# Side-chain swaps in a nanobody against ribosomal protein L35Ae

The target is 50S ribosomal protein L35Ae from Candidatus Lokiarchaeota.

Target sequence: MSDIVIGLKGSIVNYRMSKKIIHPRFSILMFDGITTRTDAGKKLLGHTVHWTTSSGKVMKGKITRVHGNNGAVCAHFKDGGLPGQAFGTKVTIVK

Starting nanobody, numbered sequentially along the chain: QVQLVESGGGLVQPGRSLRLSCAASGYELNIPLWAWYRQAPGKQRELVASINYNGGAYYADSVKGRFTISRDNGKNTVYLQMNSLKPEDTAVYYCNVFGRDYWGQGTQVTVSS

Predicted structure:
């Protein structure tokens, strides 16, 4: 029960970046209650997330990497990156 | 060797403002992502705000509309303008190069009558 993350919400924190270069198809996420690299790796990797636009379109991403030591992860949105207006809004783990 | 030095903390009354600064040394001027975290006694460290090189910013819900993150790329410095401070903002504030394990010693902010 404590390892079930379907429905868990997270915040879109920023894009993945390489120095000055934005990688717009990769967004950095932080999920409620996940604050360590170990928990992020064990509980979040491989899961699918949804972000819903203001018009109701669903953007789908997959959590592919742990980012840093404080629980952040990177999600790959292969069909198009999230817009900058998505920062501070929520994603949900759906599978 | 990267060093991060936070400053600007203090004891203030509710409703007042503080401006925190953090300067990096030993790091290139192209810091991709800055972050401010805070940690209150007995609580987990939480992300407060982040800002990318182009100015794209994130704010935690608890500080939206009151705090503003900004950066000066020429000085390798990040700022946090904290307006309308509340007792629940009391914490040690840390700057961080987001995604890296580089932390300063923090600066204490105390909001109390």
């Amino acid at each position: 029960m404590s390892d079930i993350v379907i429905g868990l919400k997270g915040s879109i924190v920023n894009y993945r970046m390489s120095k000055k270069i934005i990688h717009p198809r990769f967004s950095i996420l932080m999920f409620d209650g996940i604050t360590t690299r170990t928990d992020a790796g064990k509980k979040l990797l491989g899961h699918t997330v949804h972000w819903t636009t203001s018009s109701g379109k669903v953007m789908k991403g997959k959590i592919t990497r742990v980012h840093g030591n404080n629980g952040a992860v990177c999600a790959h949105f292969k069909d198009g990156g999230l817009p900058g207006q998505a920062f501070g809004t929520k994603v949900t783990i759906v599978k | 060797q990267v060093q991060l030095v936070e400053s600007g903390g203090g004891l203030v009354q509710p409703g007042r403002s503080l401006r925190l600064s953090c300067a990096a040394s030993g790091y290139e001027l192209n810091i991709p992502l800055w972050a401010w975290y805070r940690q209150a006694p007995g609580k987990q460290r939480e992300l407060v705000a982040s800002i990318n090189y182009n100015g794209g910013a994130y704010y935690a819900d608890s500080v939206k509309g009151r705090f503003t993150i900004s950066r000066d790329n020429g000085k390798n410095t990040v700022y946090l303008q904290m307006n309308s401070l509340k007792p629940e903002d009391t914490a040690v504030y840390y700057c961080n190069v987001f995604g890296r394990d580089y932390w300063g010693q923090g600066t204490q902010v105390t909001v109390s009558s």

All structures and binding outcomes here are computational estimates, and none has been measured.

## 1. What does G56->M do?

In the nanobody's CDR2 loop, G56 hydrogen-bonds through its backbone to target N14.

Prediction: The calculation strongly disfavors this mutant, so the starting design remains the baseline. No reliable binding pose emerges, which leaves the cause unclear.

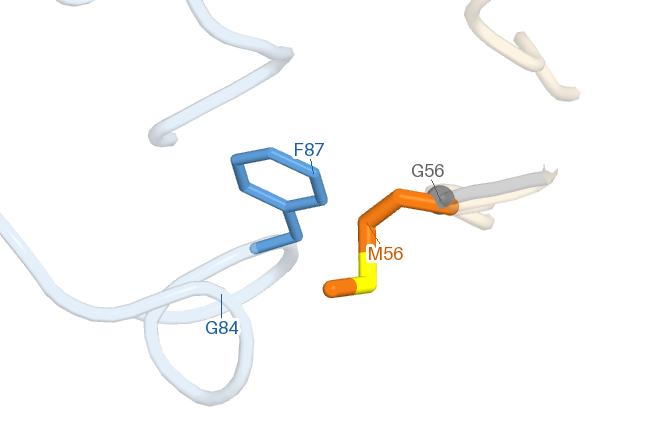
G56->M overlaid on the baseline pose near target G84 and F87, with the old side chain gray, the new one orange and target residues blue. Dashes in these pictures mark polar contacts in a single prediction; the text counts only contacts that most of the models share.

## 2. What about G56->M together with R100->S and D101->R?

The G56 swap now has two partners in CDR3, where R100 has no consistent target contact and D101 only grazes target N69.

Prediction: The trio is favored and becomes the baseline. M56 keeps the backbone bond to N14 and rests against target Y15 and F87. The backbones of nanobody G99 and S100 bond to target N69 and N70 respectively, while R101 still only brushes N69. Elsewhere, nanobody S50 loses its bonds to target V13 and N14, and L33 leaves target M17.

Since M56 alone fares badly, the CDR3 swaps seem to matter, perhaps by letting that loop settle against the target. Neither is tested on its own.

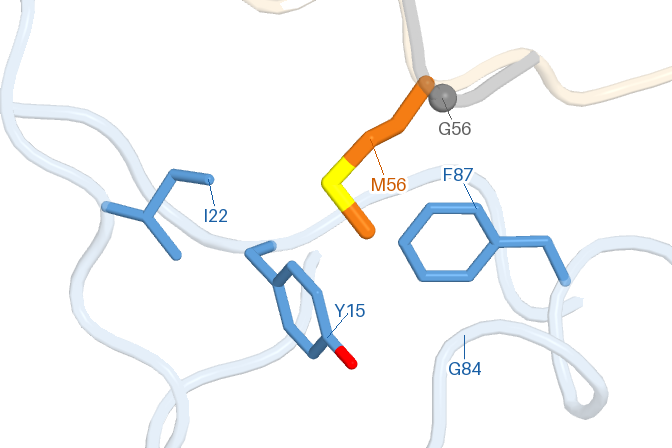
G56->M beside target Y15, I22, G84 and F87.

## 3. How does Y53->S fare?

The ring of Y53, in CDR2, lies against target K20.

Prediction: Serine is heavily disfavored, and the model cannot place the nanobody with confidence. Such a short side chain probably cannot cover the hydrocarbon stretch of the lysine.

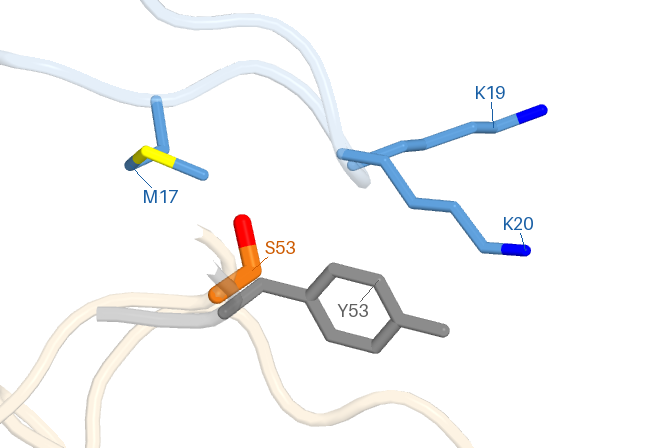
Y53->S overlaid on the baseline pose near target M17, K19 and K20.

## 4. And Y53->W?

This swap exchanges the tyrosine touching target K20 for a larger aromatic residue.

Prediction: Tryptophan is also strongly disfavored, with no dependable pose. With both smaller and larger replacements falling short, the site may depend on tyrosine's particular shape.

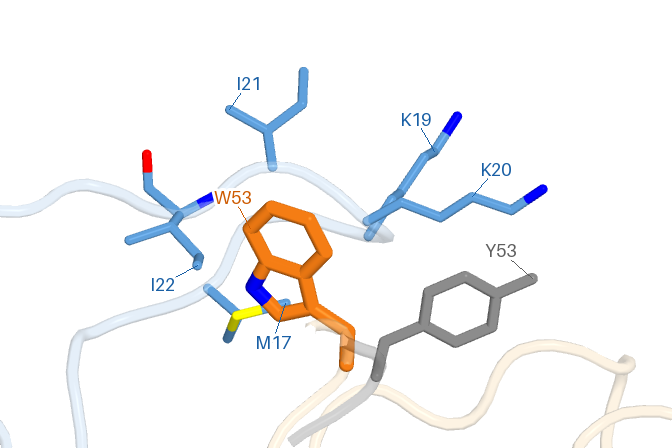
Y53->W overlaid on the baseline pose near target M17, K19, K20 and I22.

## 5. What follows from L33->D?

L33, in CDR1, sits against target N14. Aspartate brings a negative charge to that spot.

Prediction: The calculation disfavors it by a wide margin and finds no convincing pose. Burying a charge in place of a hydrophobic side chain is likely costly.

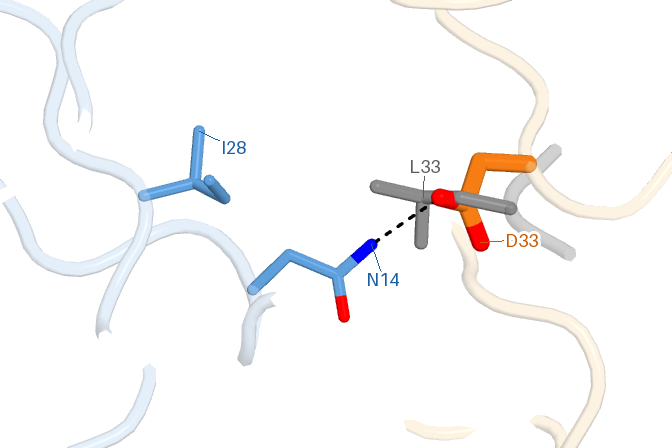
L33->D with target N14 and I28.

## 6. How about L33->Q?

Here the leucine against target N14 gives way to a polar but uncharged residue.

Prediction: This mutant is strongly disfavored too. Q33 touches N14 and hydrogen-bonds to it and to the backbone of target Y15, while nanobody S50 regains its bond to the V13 backbone. However, nanobody N52 stops packing against N14, and M56 loses its backbone bond there. New hydrogen bonds apparently do not make up for removing a hydrophobic residue and disturbing its neighbors.

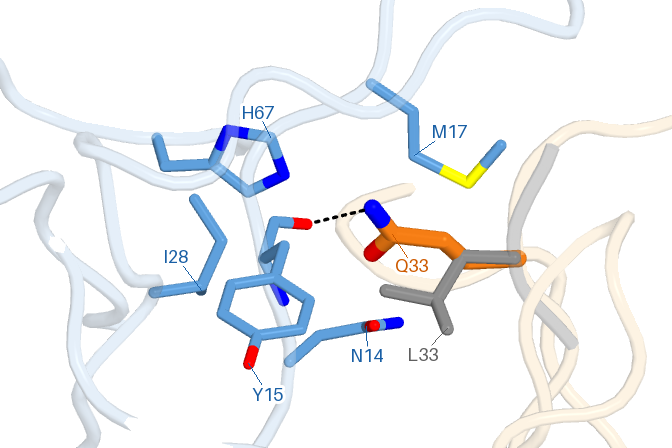
L33->Q among target N14, Y15, M17, I28 and H67.

## 7. What do I51->M, N52->S and N54->V do together?

All three lie in CDR2. I51 skims target N14, N52 bonds to N14 and nestles against both it and M17, and N54 touches target I22.

Prediction: The set is sharply disfavored and yields no trustworthy pose. Losing the well-connected N52 is a plausible cause, though the three effects cannot be separated.

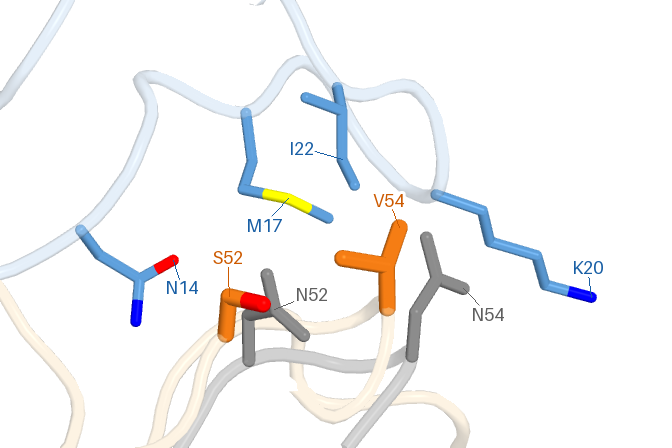
N52->S and N54->V overlaid on the baseline pose near target N14, M17, K20 and I22.

## 8. What is the effect of S100->Y?

S100, in CDR3, reaches target N70 through a backbone hydrogen bond.

Prediction: The calculation comes down hard against tyrosine, leaving the pose uncertain. Large arginine also occupies this position in designs lacking the bond, so a small residue may help the loop adopt the shape it needs.

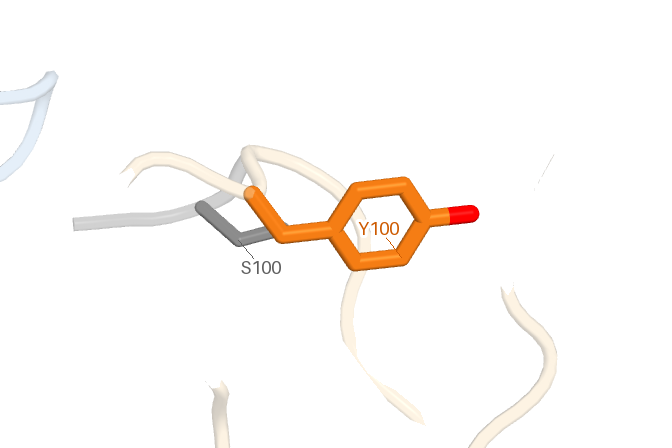
S100->Y overlaid on the baseline pose, with no target residue near enough to draw.

## 9. What does S50->T change?

In the baseline, S50 of CDR2 makes only glancing contact with target V13 and N14. Threonine keeps the hydroxyl and adds a methyl group.

Prediction: Strongly favored by the calculation, this mutant becomes the baseline. T50 hydrogen-bonds to the V13 backbone and to N14, restoring the bonds serine makes in the starting design. The branched side chain probably holds the hydroxyl more steadily against this target strand.

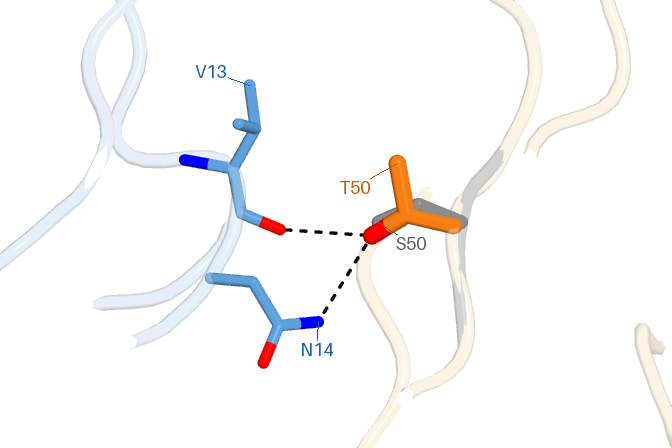
S50->T beside target V13 and N14.

## 10. How do N52->T, N54->G and G99->H combine?

In CDR2, N52 engages target N14 and M17, and N54 contacts I22. In CDR3, the G99 backbone bonds to target N69.

Prediction: The combination is heavily disfavored, without a credible pose. Both loops change at once, and disruption of either could account for it.

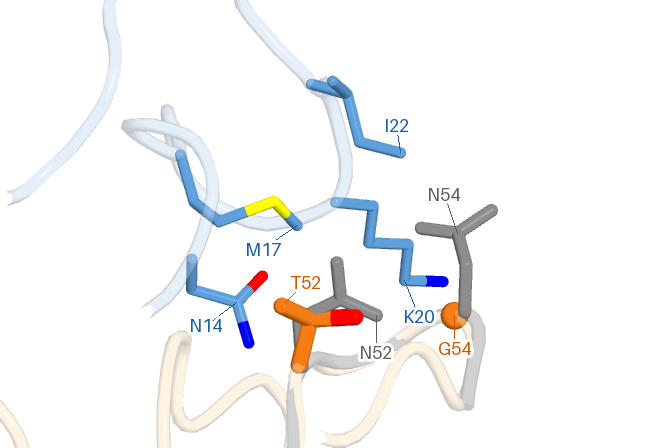
N52->T and N54->G overlaid on the baseline pose near target N14, M17, K20 and I22.

## 11. What happens with L33->I?

The CDR1 leucine against target N14 becomes its isomer, which branches closer to the backbone.

Prediction: Isoleucine is favored and joins the baseline. I33 keeps the N14 contact and also reaches target M17. Unlike aspartate or glutamine, it preserves the hydrophobic character, and its shape seems to fit the space better than leucine's.

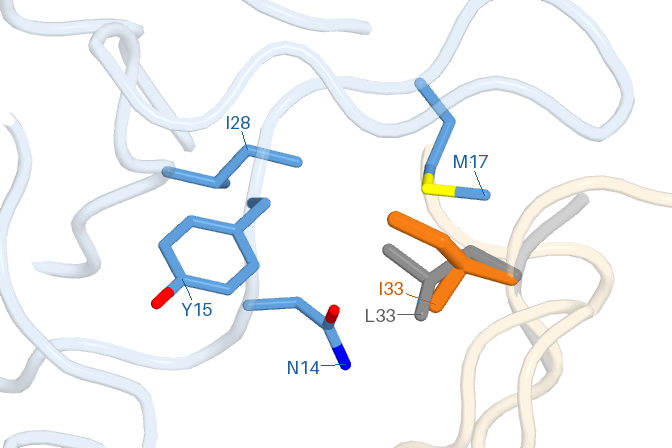
L33->I among target N14, Y15, M17 and I28.

## 12. What about I51->M, N52->Q and M56->P?

Within CDR2, I51 lightly touches target N14, and N52 bonds to it while also contacting M17. M56 bonds to N14 through its backbone and leans on target Y15 and F87.

Prediction: These swaps are strongly disfavored, and no clear pose forms. Glutamine may overshoot N14, and proline restricts the backbone and lacks an amide hydrogen, but no single swap can be blamed.

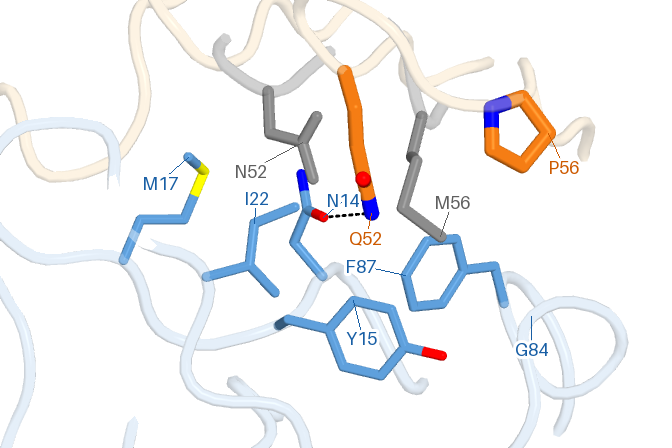
N52->Q and M56->P with target N14, Y15, M17, I22 and F87.

## 13. How does N52->W fare?

This time the CDR2 asparagine that bonds to target N14 and touches M17 changes alone.

Prediction: The calculation strongly disfavors tryptophan and settles on no reliable pose. Every mutant replacing N52 fares poorly, which suggests a need for asparagine's exact reach and bonding, although only this one isolates the position.

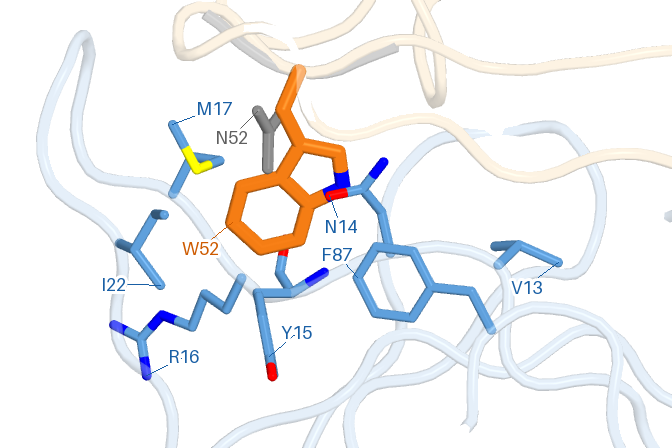
N52->W overlaid on the baseline pose near target V13, N14, Y15, M17 and I22.

## 14. What does A57->L do?

A57, in CDR2, has just a marginal contact with target F87.

Prediction: Leucine is disfavored by a large margin. L57 gets no better hold on F87, nanobody P32 and I33 lose target M17, and T50 loses its bond to N14. The added bulk may shift the loops while offering no contact in return.

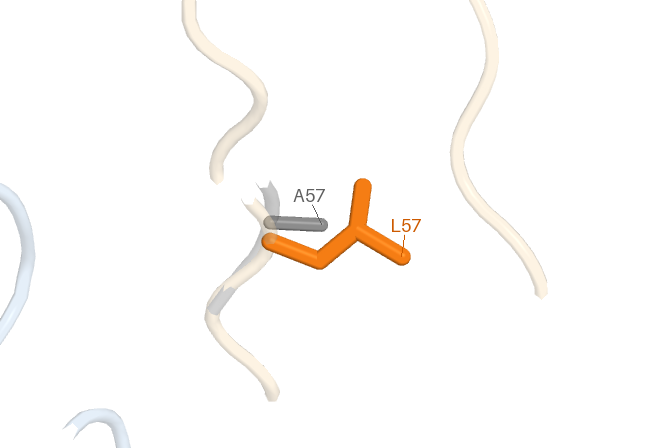
A57->L, with no target residue near enough to draw.

## 15. What comes of I33->M, Y53->I and M56->G?

I33 in CDR1 touches target N14 and M17. In CDR2, Y53 lies on target K20, while M56 covers Y15 and F87 and bonds to N14.

Prediction: The mutant is strongly disfavored. M33 retains only N14, I53 touches M17 and K20, and G56 keeps only the backbone bond. Nanobody Y58 and K64 pick up target S11 and the G88 backbone respectively, but S100 loses its bond to N70. Thinner hydrophobic packing may contribute, though the swaps are not separated.

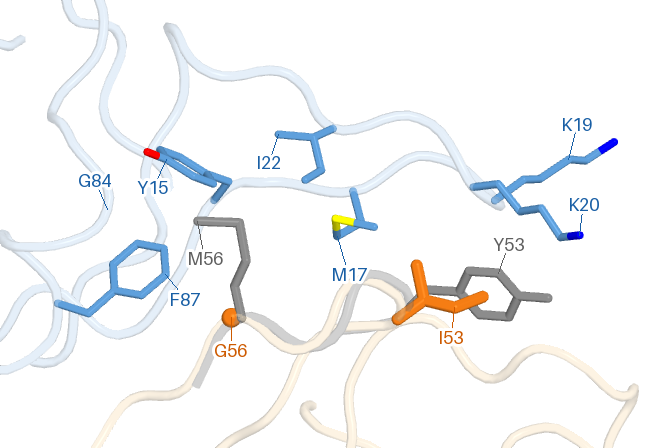
M56->G and Y53->I near target Y15, M17, K20 and F87.

## 16. What is the effect of G99->L?

G99, in CDR3, uses its backbone to hydrogen-bond with target N69.

Prediction: The calculation weighs heavily against leucine, and the pose is unresolved. Together with the mutant containing H99, this suggests that the loop needs glycine's compactness or flexibility to approach N69.

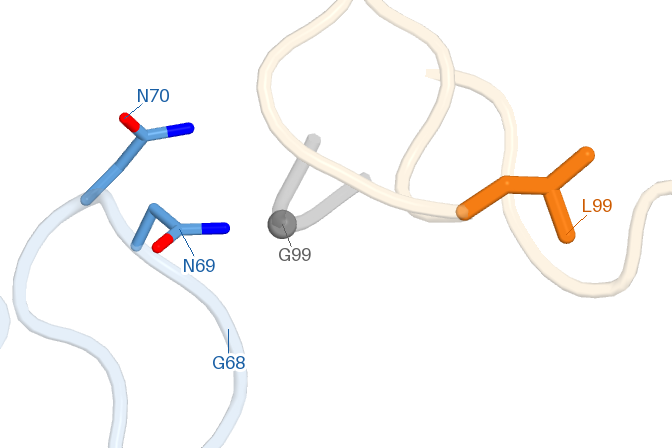
G99->L overlaid on the baseline pose near target G68, N69 and N70.

## What this target wants from a binder

The best design is mutant 11, which carries L33->I, S50->T, G56->M, R100->S and D101->R. The calculation strongly favors it over the start and models its interface with confidence.

Its sequence: QVQLVESGGGLVQPGRSLRLSCAASGYELNIPIWAWYRQAPGKQRELVATINYNGMAYYADSVKGRFTISRDNGKNTVYLQMNSLKPEDTAVYYCNVFGSRYWGQGTQVTVSS

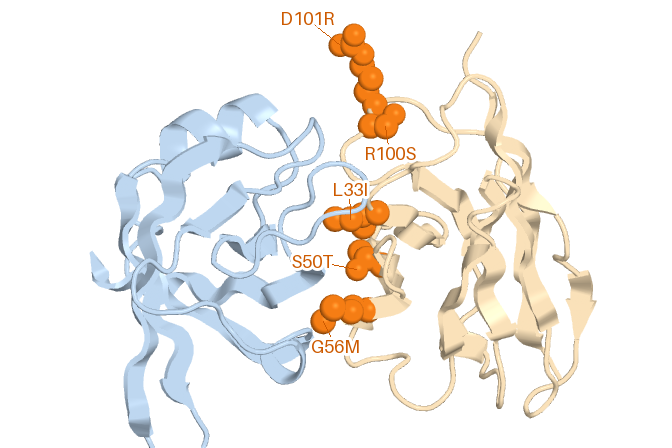
The final complex, with the target pale blue, the nanobody pale orange and side chains that differ from the start as orange spheres.

The predictions favor surrounding target N14 with hydrogen bonds from nanobody T50, N52 and the backbone of position 56. Around that center they favor fitted packing: I33 on target M17, Y53 on K20 and M56 on Y15 and F87, although methionine is favored only alongside the CDR3 swaps. Nanobody F98, never varied, contacts target V13, I28, M30, H67 and A72. Next to it, small residues at 99 and 100 appear to let the backbone bond to target N69 and N70.

The calculation argues against polar or charged residues at nanobody position 33, replacing N52 or Y53, and adding bulk at 57, 99 or 100. Both single swaps it favors are subtle changes of shape that preserve the original chemistry.